Antibody Fv design against a heavy-metal-associated domain

The target, a heavy-metal-associated domain-containing protein from Gammaproteobacteria: MQANFEIQNMKCMGCVSAVKKAVEALDGVTAVEVDLEGGKATVSGDFDPEQVARVITEAGYPAKVAG

The starting antibody Fv: VH: QVQLQQSGAELVRPGTSVKVSCKASGYTFTDYLMEWIKQRPGQGLEWIGVINPDVGIPNYNEKFRVKATLTADKSSSTAYMQLSSLTSDDSAVYFCARDEFEYWGQGTLVTVSA VL: DIVMTQAAPSVPVTPGESVSISCRSSKSNLNENGFGQIFWFLQRPGQSPQVLIYRVTNRASGVPDRFSGSGSGTAFTLRISRVEAEDVGVYYCMQSRGFISTFGSGTRLEIK

In silico complex, binder last:
Amino acid sequence: MQANFEIQNMKCMGCVSAVKKAVEALDGVTAVEVDLEGGKATVSGDFDPEQVARVITEAGYPAKVAG
Amino acid sequence: QVQLQQSGAELVRPGTSVKVSCKASGYTFTDYLMEWIKQRPGQGLEWIGVINPDVGIPNYNEKFRVKATLTADKSSSTAYMQLSSLTSDDSAVYFCARDEFEYWGQGTLVTVSA
Amino acid sequence: DIVMTQAAPSVPVTPGESVSISCRSSKSNLNENGFGQIFWFLQRPGQSPQVLIYRVTNRASGVPDRFSGSGSGTAFTLRISRVEAEDVGVYYCMQSRGFISTFGSGTRLEIK
């Protein structure tokens, strides 16, 4: 599956690295693409979208599942 | 030039705490994660944890979760590692390294001696 | 927890020859999208470690092309062609996944 996420407060390359690391730790995730300027991430694999939003938020960047 | 300058050697007693610093220069401190690594004399490398200086959130090797506390001060571009309840097993050189491990500090020798 | 094993604690080599250093992880490394990263480091005597290889096969900036990484699954290899005196030191592999990194035990390269 593929899902999109809106992510707030991403202002730097360190933010992108942290978001990728948080999501990549989840079993079932096969790809993570982060759009720093757009404040978005696209995640592919077999996962619970709410869990993805939660781990990104716990990494310090408020996130939610996009529409 | 990217540089990570660590604080000097520490000689400390068992049961106390020590705080090692890692001052970053030559890049934007909050743009990169900061890693911490332990090396006992004559031994291999052991990963302690990483901190995101942008938000101040660390992630630890579970072995070190109680022993080490990682913090970062944006205003001084300095990362810190505090080691608590020191024992002789904590005697080691401690390194900081940036994000993908391309730049390393020079190491800080901590010696715990009764 | 993941354990990274370097079965050979030391490897002797004659200058000009090639050598391979092996590393094995207790869990299969990740899918083809690179979420598990395998790094190789060199620590020369009295120095901080330096990264040689990231993401299994990629040489870090400034690393000569006589260093190459390979492997998949649980088994990884660093190959050093035409070994030089400056290559002596201890070589560490490391697996990184998410925020967590785990170093191997190290392999000392010694000139015969």

The site spans the loop around Cys12, the helix bearing Ala18 and Lys21, the stretch from Asp27 to Val32, and the region from Glu58 to Tyr61. Target residues have no prefix; H: and L: mark the binder's heavy and light chains, each numbered sequentially rather than by an antibody scheme. All structures and binding outcomes here are computed predictions, and none is measured in an assay.

1. Problem: Do H:Ile57Val, L:Asn29Tyr and L:Asn31Gly cost the starting design any binding? Solution: No, predicted binding holds, and the starting design stays. In CDR-H2, the shorter valine still rests against Ala59. Neither new CDR-L1 residue makes a lasting contact, and nearby L:Phe35 loses touch with Val32.

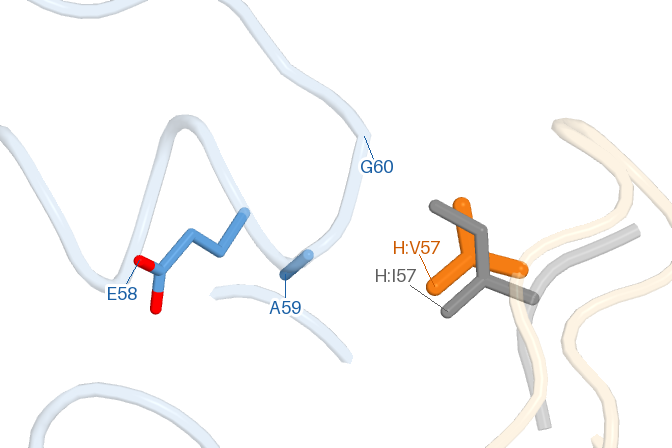
H:Ile57Val, with the old side chain gray, the new one orange, and target residues Glu58, Ala59 and Gly60 blue. Only one of the repeated predictions is pictured each time, with dashes for its possible hydrogen bonds; the description keeps to bonds found in a majority of the models.

2. Problem: Is binding preserved, improved or reduced following H:Asn52Gly, L:Asn33Leu and L:Phe99Tyr? Solution: Greatly reduced in the prediction, with no reliable placement on the target. Previously H:Asn52 hydrogen-bonds to Tyr61, L:Asn33 to the Thr30 backbone, and L:Phe99 lies against Ala18, Lys21 and Ala22. Glycine and leucine cannot form those side-chain bonds, and tyrosine brings a hydroxyl to a largely nonpolar patch, but the blame cannot be divided.

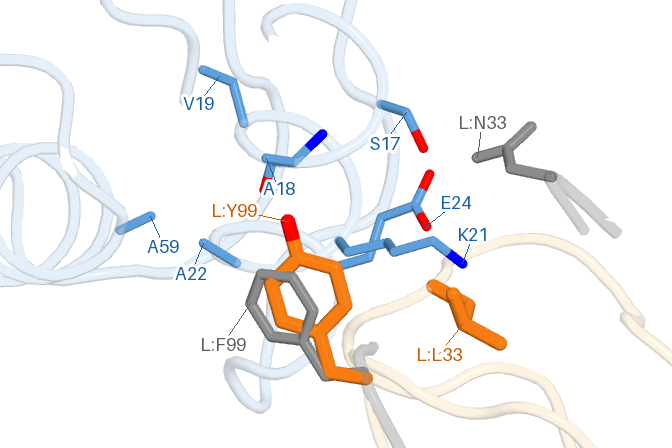
L:Phe99Tyr and L:Asn33Leu laid onto the earlier pose, with Ala18, Lys21, Ala22 and Glu24.

3. Problem: Suppose H:Asp54His and L:Asn31Gln are introduced. What happens to binding? Solution: It is predicted to improve, and this candidate becomes the best design so far. In CDR-H2, histidine keeps the hydrogen bond to Tyr61 while trading contact with Cys12 for Cys15, and H:Asp31 takes up Cys12. L:Gln31 stays clear of the target and L:Asn33 loses its bond to Thr30, so the ring, able both to pack and to hydrogen-bond, is the likelier contributor.

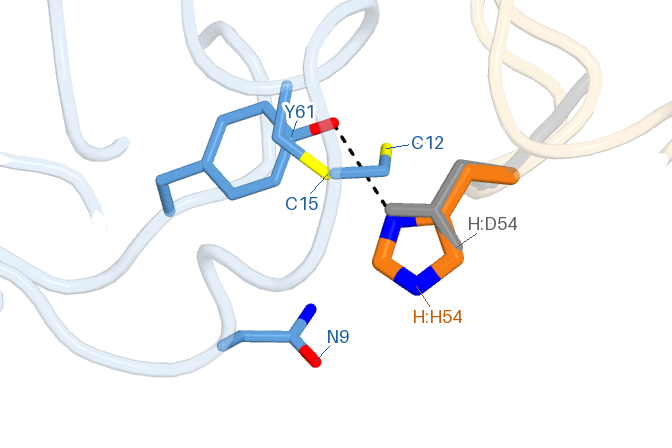
H:Asp54His with Asn9, Cys12, Cys15 and Tyr61.

4. Problem: True or false: H:Thr30Glu, L:Gln31Tyr and L:Gly98Trp make a weaker binder. Solution: True, much weaker by prediction. H:Glu30 only grazes Cys12, as threonine does, and L:Tyr31 finds no partner. Tryptophan reaches Ala25, but its CDR-L3 neighbors suffer: L:Arg97 swaps its Asp27 salt bridge for a bond to the Val29 backbone, and L:Phe99 leaves Ala18. Bulk in place of glycine may displace this loop.

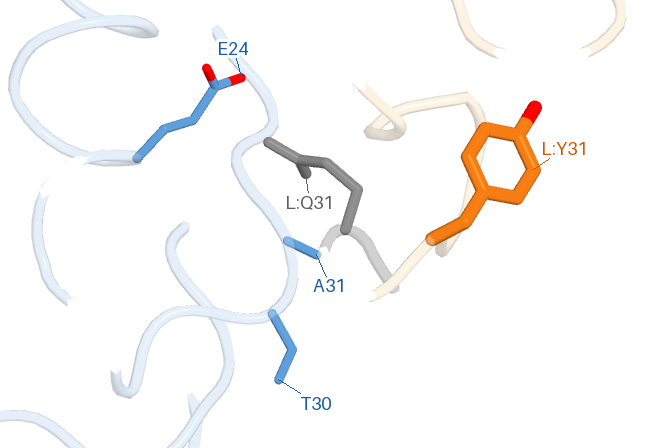
L:Gln31Tyr with Glu24, Thr30 and Ala31.

5. Problem: Do H:Leu33Tyr and L:Leu30Asp disrupt association with the target? Solution: Yes, severely in the model, which finds no dependable pose. H:Leu33, in CDR-H1, previously lies against Lys21, whereas L:Leu30 just brushes Val29. Tyrosine may be too large beside the helix, though the new light-chain charge could also matter.

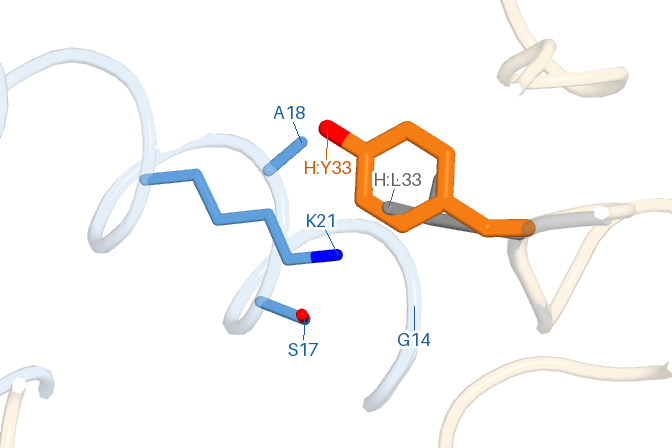
H:Leu33Tyr with Gly14, Ser17, Ala18 and Lys21.

6. Problem: Do H:Asp31Leu and L:Glu32Leu cost any binding? Solution: Yes, the predicted loss is large. Yet H:Leu31 retains both the Cys12 contact and the backbone hydrogen bond to Gly14, and L:Leu32, like the glutamate, has no steady partner. The contacts do not explain this result.

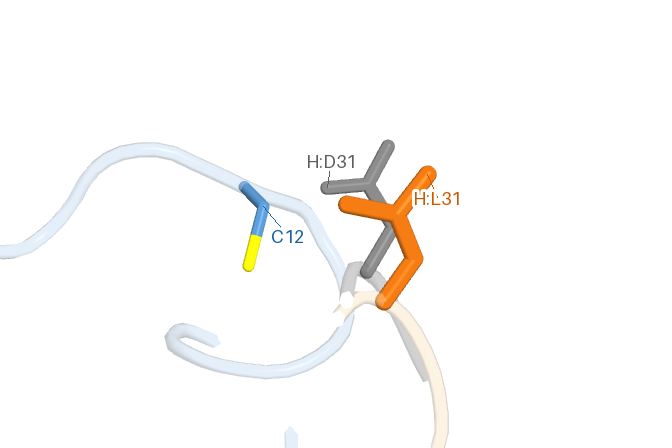
H:Asp31Leu beside Cys12.

7. Problem: Is binding preserved, improved or reduced following H:Asn52Ile, H:Ile57Val and L:Ser96Glu? Solution: Improved in the prediction, so all three are carried forward. H:Ile52 exchanges the Tyr61 hydrogen bond for nonpolar contact with Ala18 and Ala59, and H:Val57 settles onto Ala59. In CDR-L3, glutamate forms a salt bridge with Lys21, which serine only skims. H:Thr30 and H:Asp31 gain hydrogen bonds to the Gly14 and Met13 backbones respectively, although H:His54 loses its bond to Tyr61. Nonpolar fit and charge pairing plausibly both help.

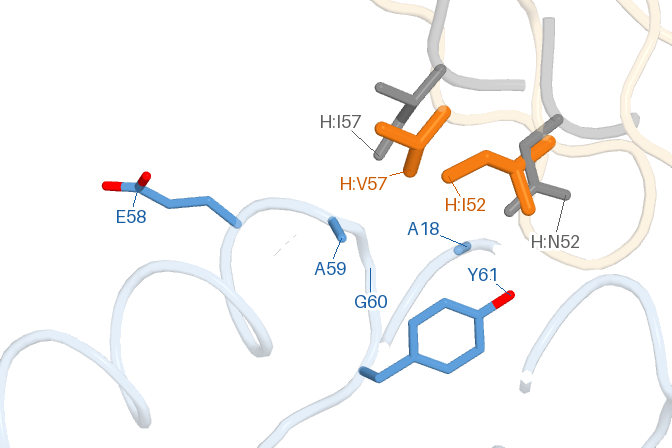
H:Asn52Ile and H:Ile57Val with Ala18, Ala59, Gly60 and Tyr61.

8. Problem: Suppose H:Leu33Tyr, H:Val55Tyr and L:Phe35Val are introduced. What happens to binding? Solution: It is expected to weaken sharply, and no credible pose emerges. Large rings replace H:Leu33, against Gly14 and Lys21, and H:Val55, against Gly60 and Tyr61. Meanwhile a small valine replaces the CDR-L1 ring covering Glu24, Val29, Thr30 and Ala31. Crowding, lost coverage or both could be responsible.

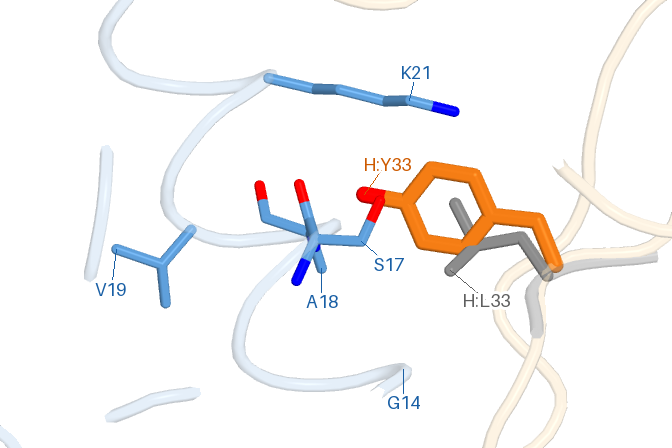
H:Leu33Tyr with Gly14, Ser17, Ala18, Val19 and Lys21.

9. Problem: True or false: H:Tyr32Met, H:Leu33Ile and L:Lys27His make a weaker binder. Solution: True, predicted binding falls. H:Met32 stays at the fringe of Gly14, and L:His27 stays off the target. Isoleucine keeps Lys21 but moves from Gly14 to Ser17 and Ala18, while H:Asp31 loses its Met13 bond and H:Ile52 leaves Ala59. Branching nearer the backbone may shift the heavy chain's seating.

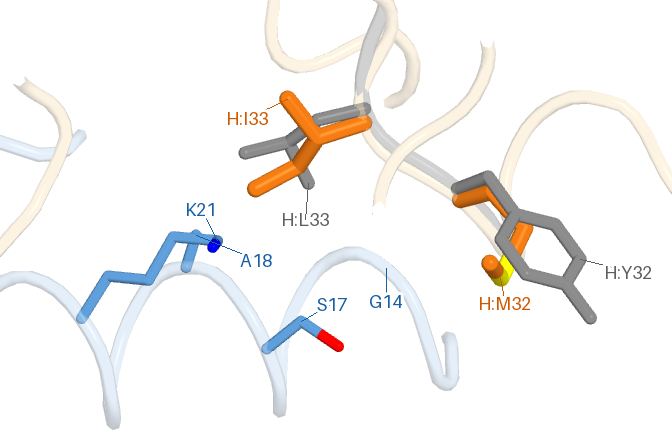
H:Leu33Ile and H:Tyr32Met with Gly14, Ser17, Ala18 and Lys21.

10. Problem: Do H:Thr30Pro, H:Leu33Tyr and L:Phe35Leu disrupt association? Solution: Yes, heavily in the prediction, leaving no trustworthy pose. Proline could constrain the backbone where H:Thr30 meets Cys12 and Gly14, and leucine lacks the broad face of L:Phe35. Tyrosine at H:33 has now accompanied this result with different partner substitutions, which suggests it fits poorly.

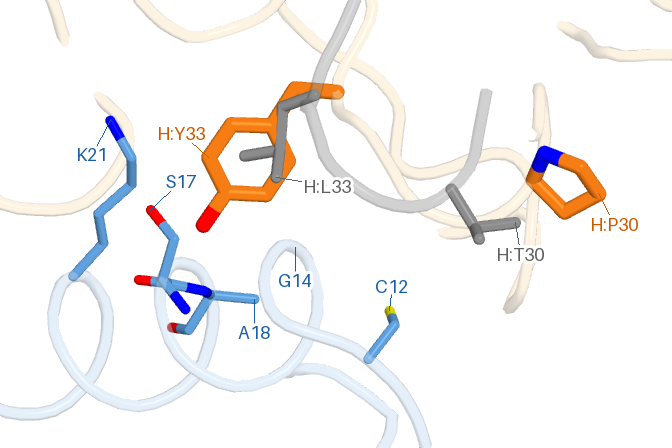
H:Leu33Tyr and H:Thr30Pro with Cys12, Gly14, Ala18 and Lys21.

11. Problem: Do H:Tyr32Phe, L:Phe35Ile and L:Phe99Leu cost any binding? Solution: Yes, modelled binding declines. H:Phe32 remains marginal, L:Ile35 holds none of the old ring's contacts, and L:Leu99 keeps Ala18 and Lys21 but not Ala22 or Ala59. CDR-H3 gains a hydrogen bond to Ser17 and a salt bridge with Lys21, which apparently cannot offset the lost aromatic surface and looser heavy-chain packing.

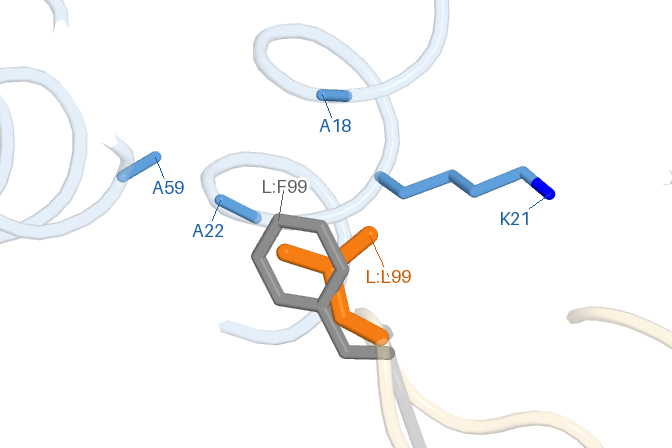
L:Phe99Leu with Ala18, Lys21, Ala22 and Ala59.

12. Problem: Is binding preserved, improved or reduced following H:Val57Ile and L:Arg97Lys? Solution: Preserved in the prediction, and neither is adopted. Isoleucine sits more loosely by Ala59, while lysine keeps the Asp27 salt bridge and adds contact with Ala25. Either positive side chain seems to serve.

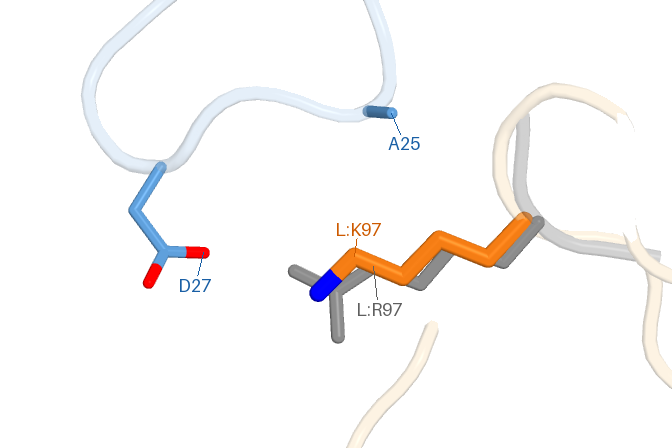
L:Arg97Lys with Ala25 and Asp27.

13. Problem: Suppose H:Tyr32Asn, H:Val55Thr and L:Gln37Lys are introduced. What happens to binding? Solution: It is predicted to strengthen, making this the best design so far. Threonine, shaped like valine, stays against Gly60 and Tyr61 and adds a hydrogen bond to the Ala59 backbone. H:His54 gains a bond to Asn9, and H:Asn32 remains peripheral. These bonds may outweigh two apparent drawbacks: L:Lys37 brings a like charge near Lys21, and H:Asp99 loses its salt bridge to that lysine.

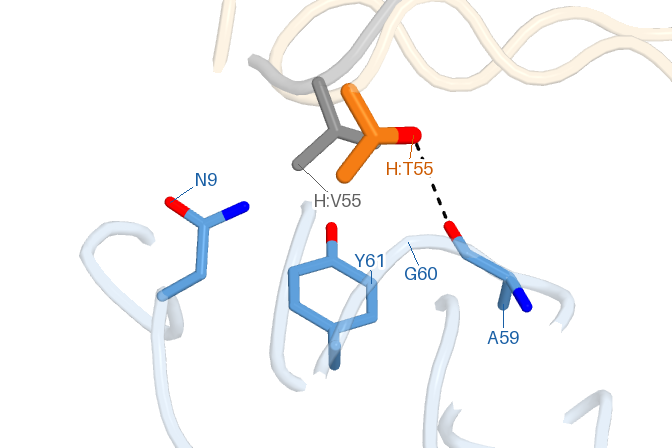
H:Val55Thr with Asn9, Ala59, Gly60 and Tyr61.

14. Problem: True or false: H:Ile52Asn, H:His54Tyr and H:Asp99Glu make a weaker binder. Solution: True, and the predicted drop is steep. Asparagine regains Tyr61 but gives up Ala18 and Ala59. Tyrosine still lies along Lys11, Cys12 and Cys15, without histidine's bonds to Asn9, and H:Thr55 loses its Ala59 bond. The longer H:Glu99 reaches Ser17 and Lys21, seemingly too little return for the CDR-H2 losses.

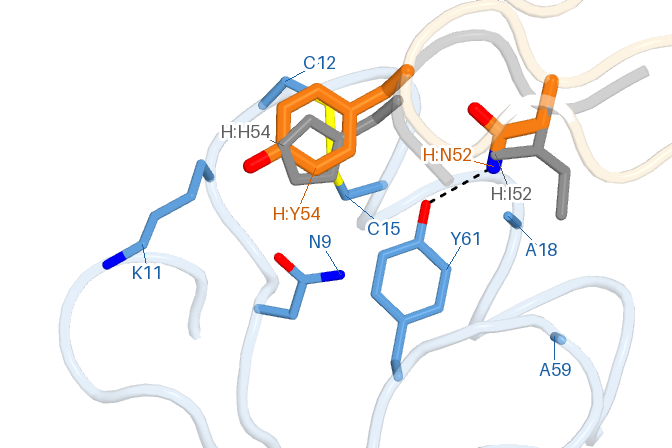
H:His54Tyr and H:Ile52Asn with Asn9, Cys12, Cys15, Ala18, Ala59 and Tyr61.

15. Problem: Do H:Leu33Gly and L:Phe35Tyr disrupt association? Solution: Yes, strongly in the model. Glycine loses Gly14 and Lys21, and CDR-H1 also sheds the H:Thr30 bond to Gly14 and the H:Asp31 bond to Met13. Tyrosine retains only Val29 from the phenylalanine's patch. Leucine may help seat its loop, and an added hydroxyl may fit poorly at L:35.

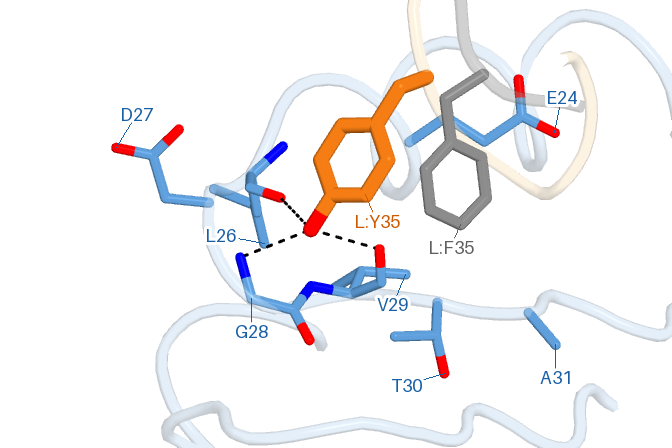
L:Phe35Tyr with Glu24, Val29, Thr30 and Ala31.

16. Problem: Do L:Phe35Lys, L:Glu96Gln and L:Gly98Asp cost any binding? Solution: Yes, a great deal by prediction, and the pose becomes uncertain. Lysine replaces the flat ring over Val29 to Ala31, neutral glutamine cannot form the Lys21 salt bridge, and aspartate adds charge where glycine skirts Lys21 and Ala25. Any of these could contribute.

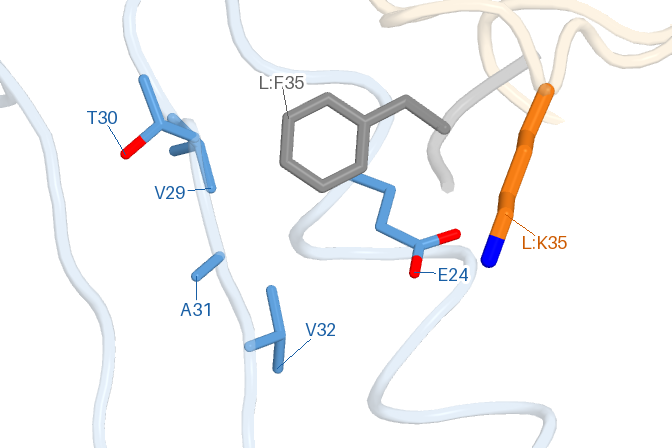
L:Phe35Lys laid onto the earlier pose, with Glu24 and Val29 through Val32.

17. Problem: Is binding preserved, improved or reduced following H:Asp31Ser and L:Asn33Phe? Solution: Preserved in the prediction, so the best design so far stands. Serine loses Met13 but keeps the Gly14 bond, which uses only backbone atoms. Phenylalanine makes firmer contact with Thr30 than asparagine does. The effects may cancel, or both may be small.

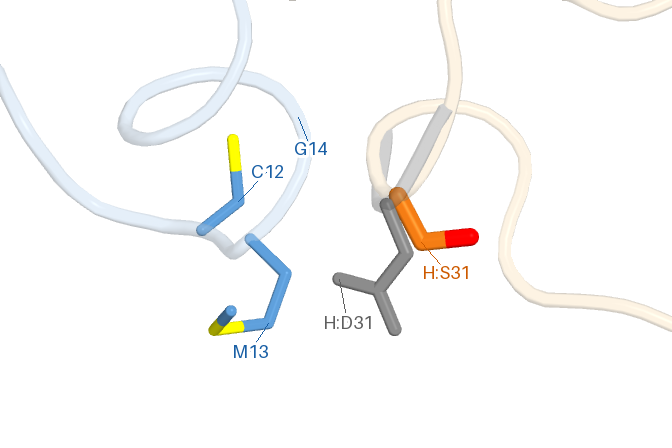
H:Asp31Ser with Cys12, Met13 and Gly14.

The best design overall is candidate 13, which carries H:Asn52Ile, H:Asp54His, H:Val55Thr, H:Ile57Val, H:Tyr32Asn, L:Asn31Gln, L:Gln37Lys and L:Ser96Glu. It is predicted to bind far better than the start, with a confidently modelled interface.

Its sequence: VH: QVQLQQSGAELVRPGTSVKVSCKASGYTFTDNLMEWIKQRPGQGLEWIGVIIPHTGVPNYNEKFRVKATLTADKSSSTAYMQLSSLTSDDSAVYFCARDEFEYWGQGTLVTVSA VL: DIVMTQAAPSVPVTPGESVSISCRSSKSNLQENGFGKIFWFLQRPGQSPQVLIYRVTNRASGVPDRFSGSGSGTAFTLRISRVEAEDVGVYYCMQERGFISTFGSGTRLEIK

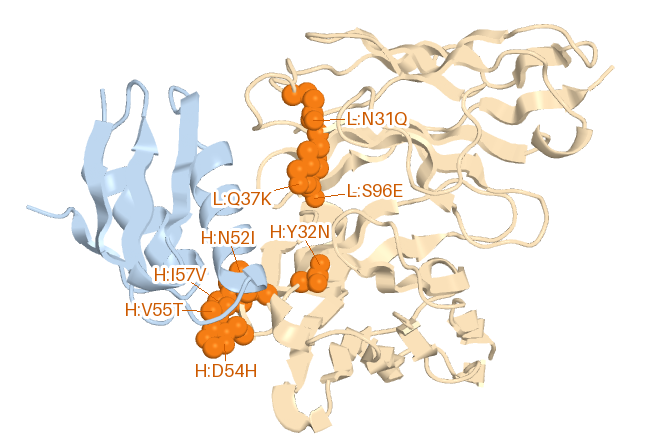
The final complex, with the target pale blue, the binder pale orange, and side chains that differ from the start as orange spheres.

What does this target want? Because substitutions come in groups, each preference is an inference. On the heavy chain, the predictions favor backbone hydrogen bonds from H:30 and H:31 to Gly14, leucine at H:33 against Gly14 and Lys21, and a branched nonpolar residue at H:52 over Ala18 and Ala59. They also favor side chains that both pack and hydrogen-bond: H:His54 by Asn9 and the cysteines, and H:Thr55 by Ala59 to Tyr61. Valine or isoleucine serves at H:57.

On the light chain, they favor phenylalanine at L:35 over Glu24 and Val29 to Ala31, and at L:99 against Ala18, Lys21 and Ala22. They also favor a negative charge at L:96 for Lys21 and a positive one at L:97 for Asp27. They argue against replacing H:Leu33 or either phenylalanine, adding bulk or charge at L:Gly98, and trading CDR-H2 contacts for new polar ones in CDR-H3.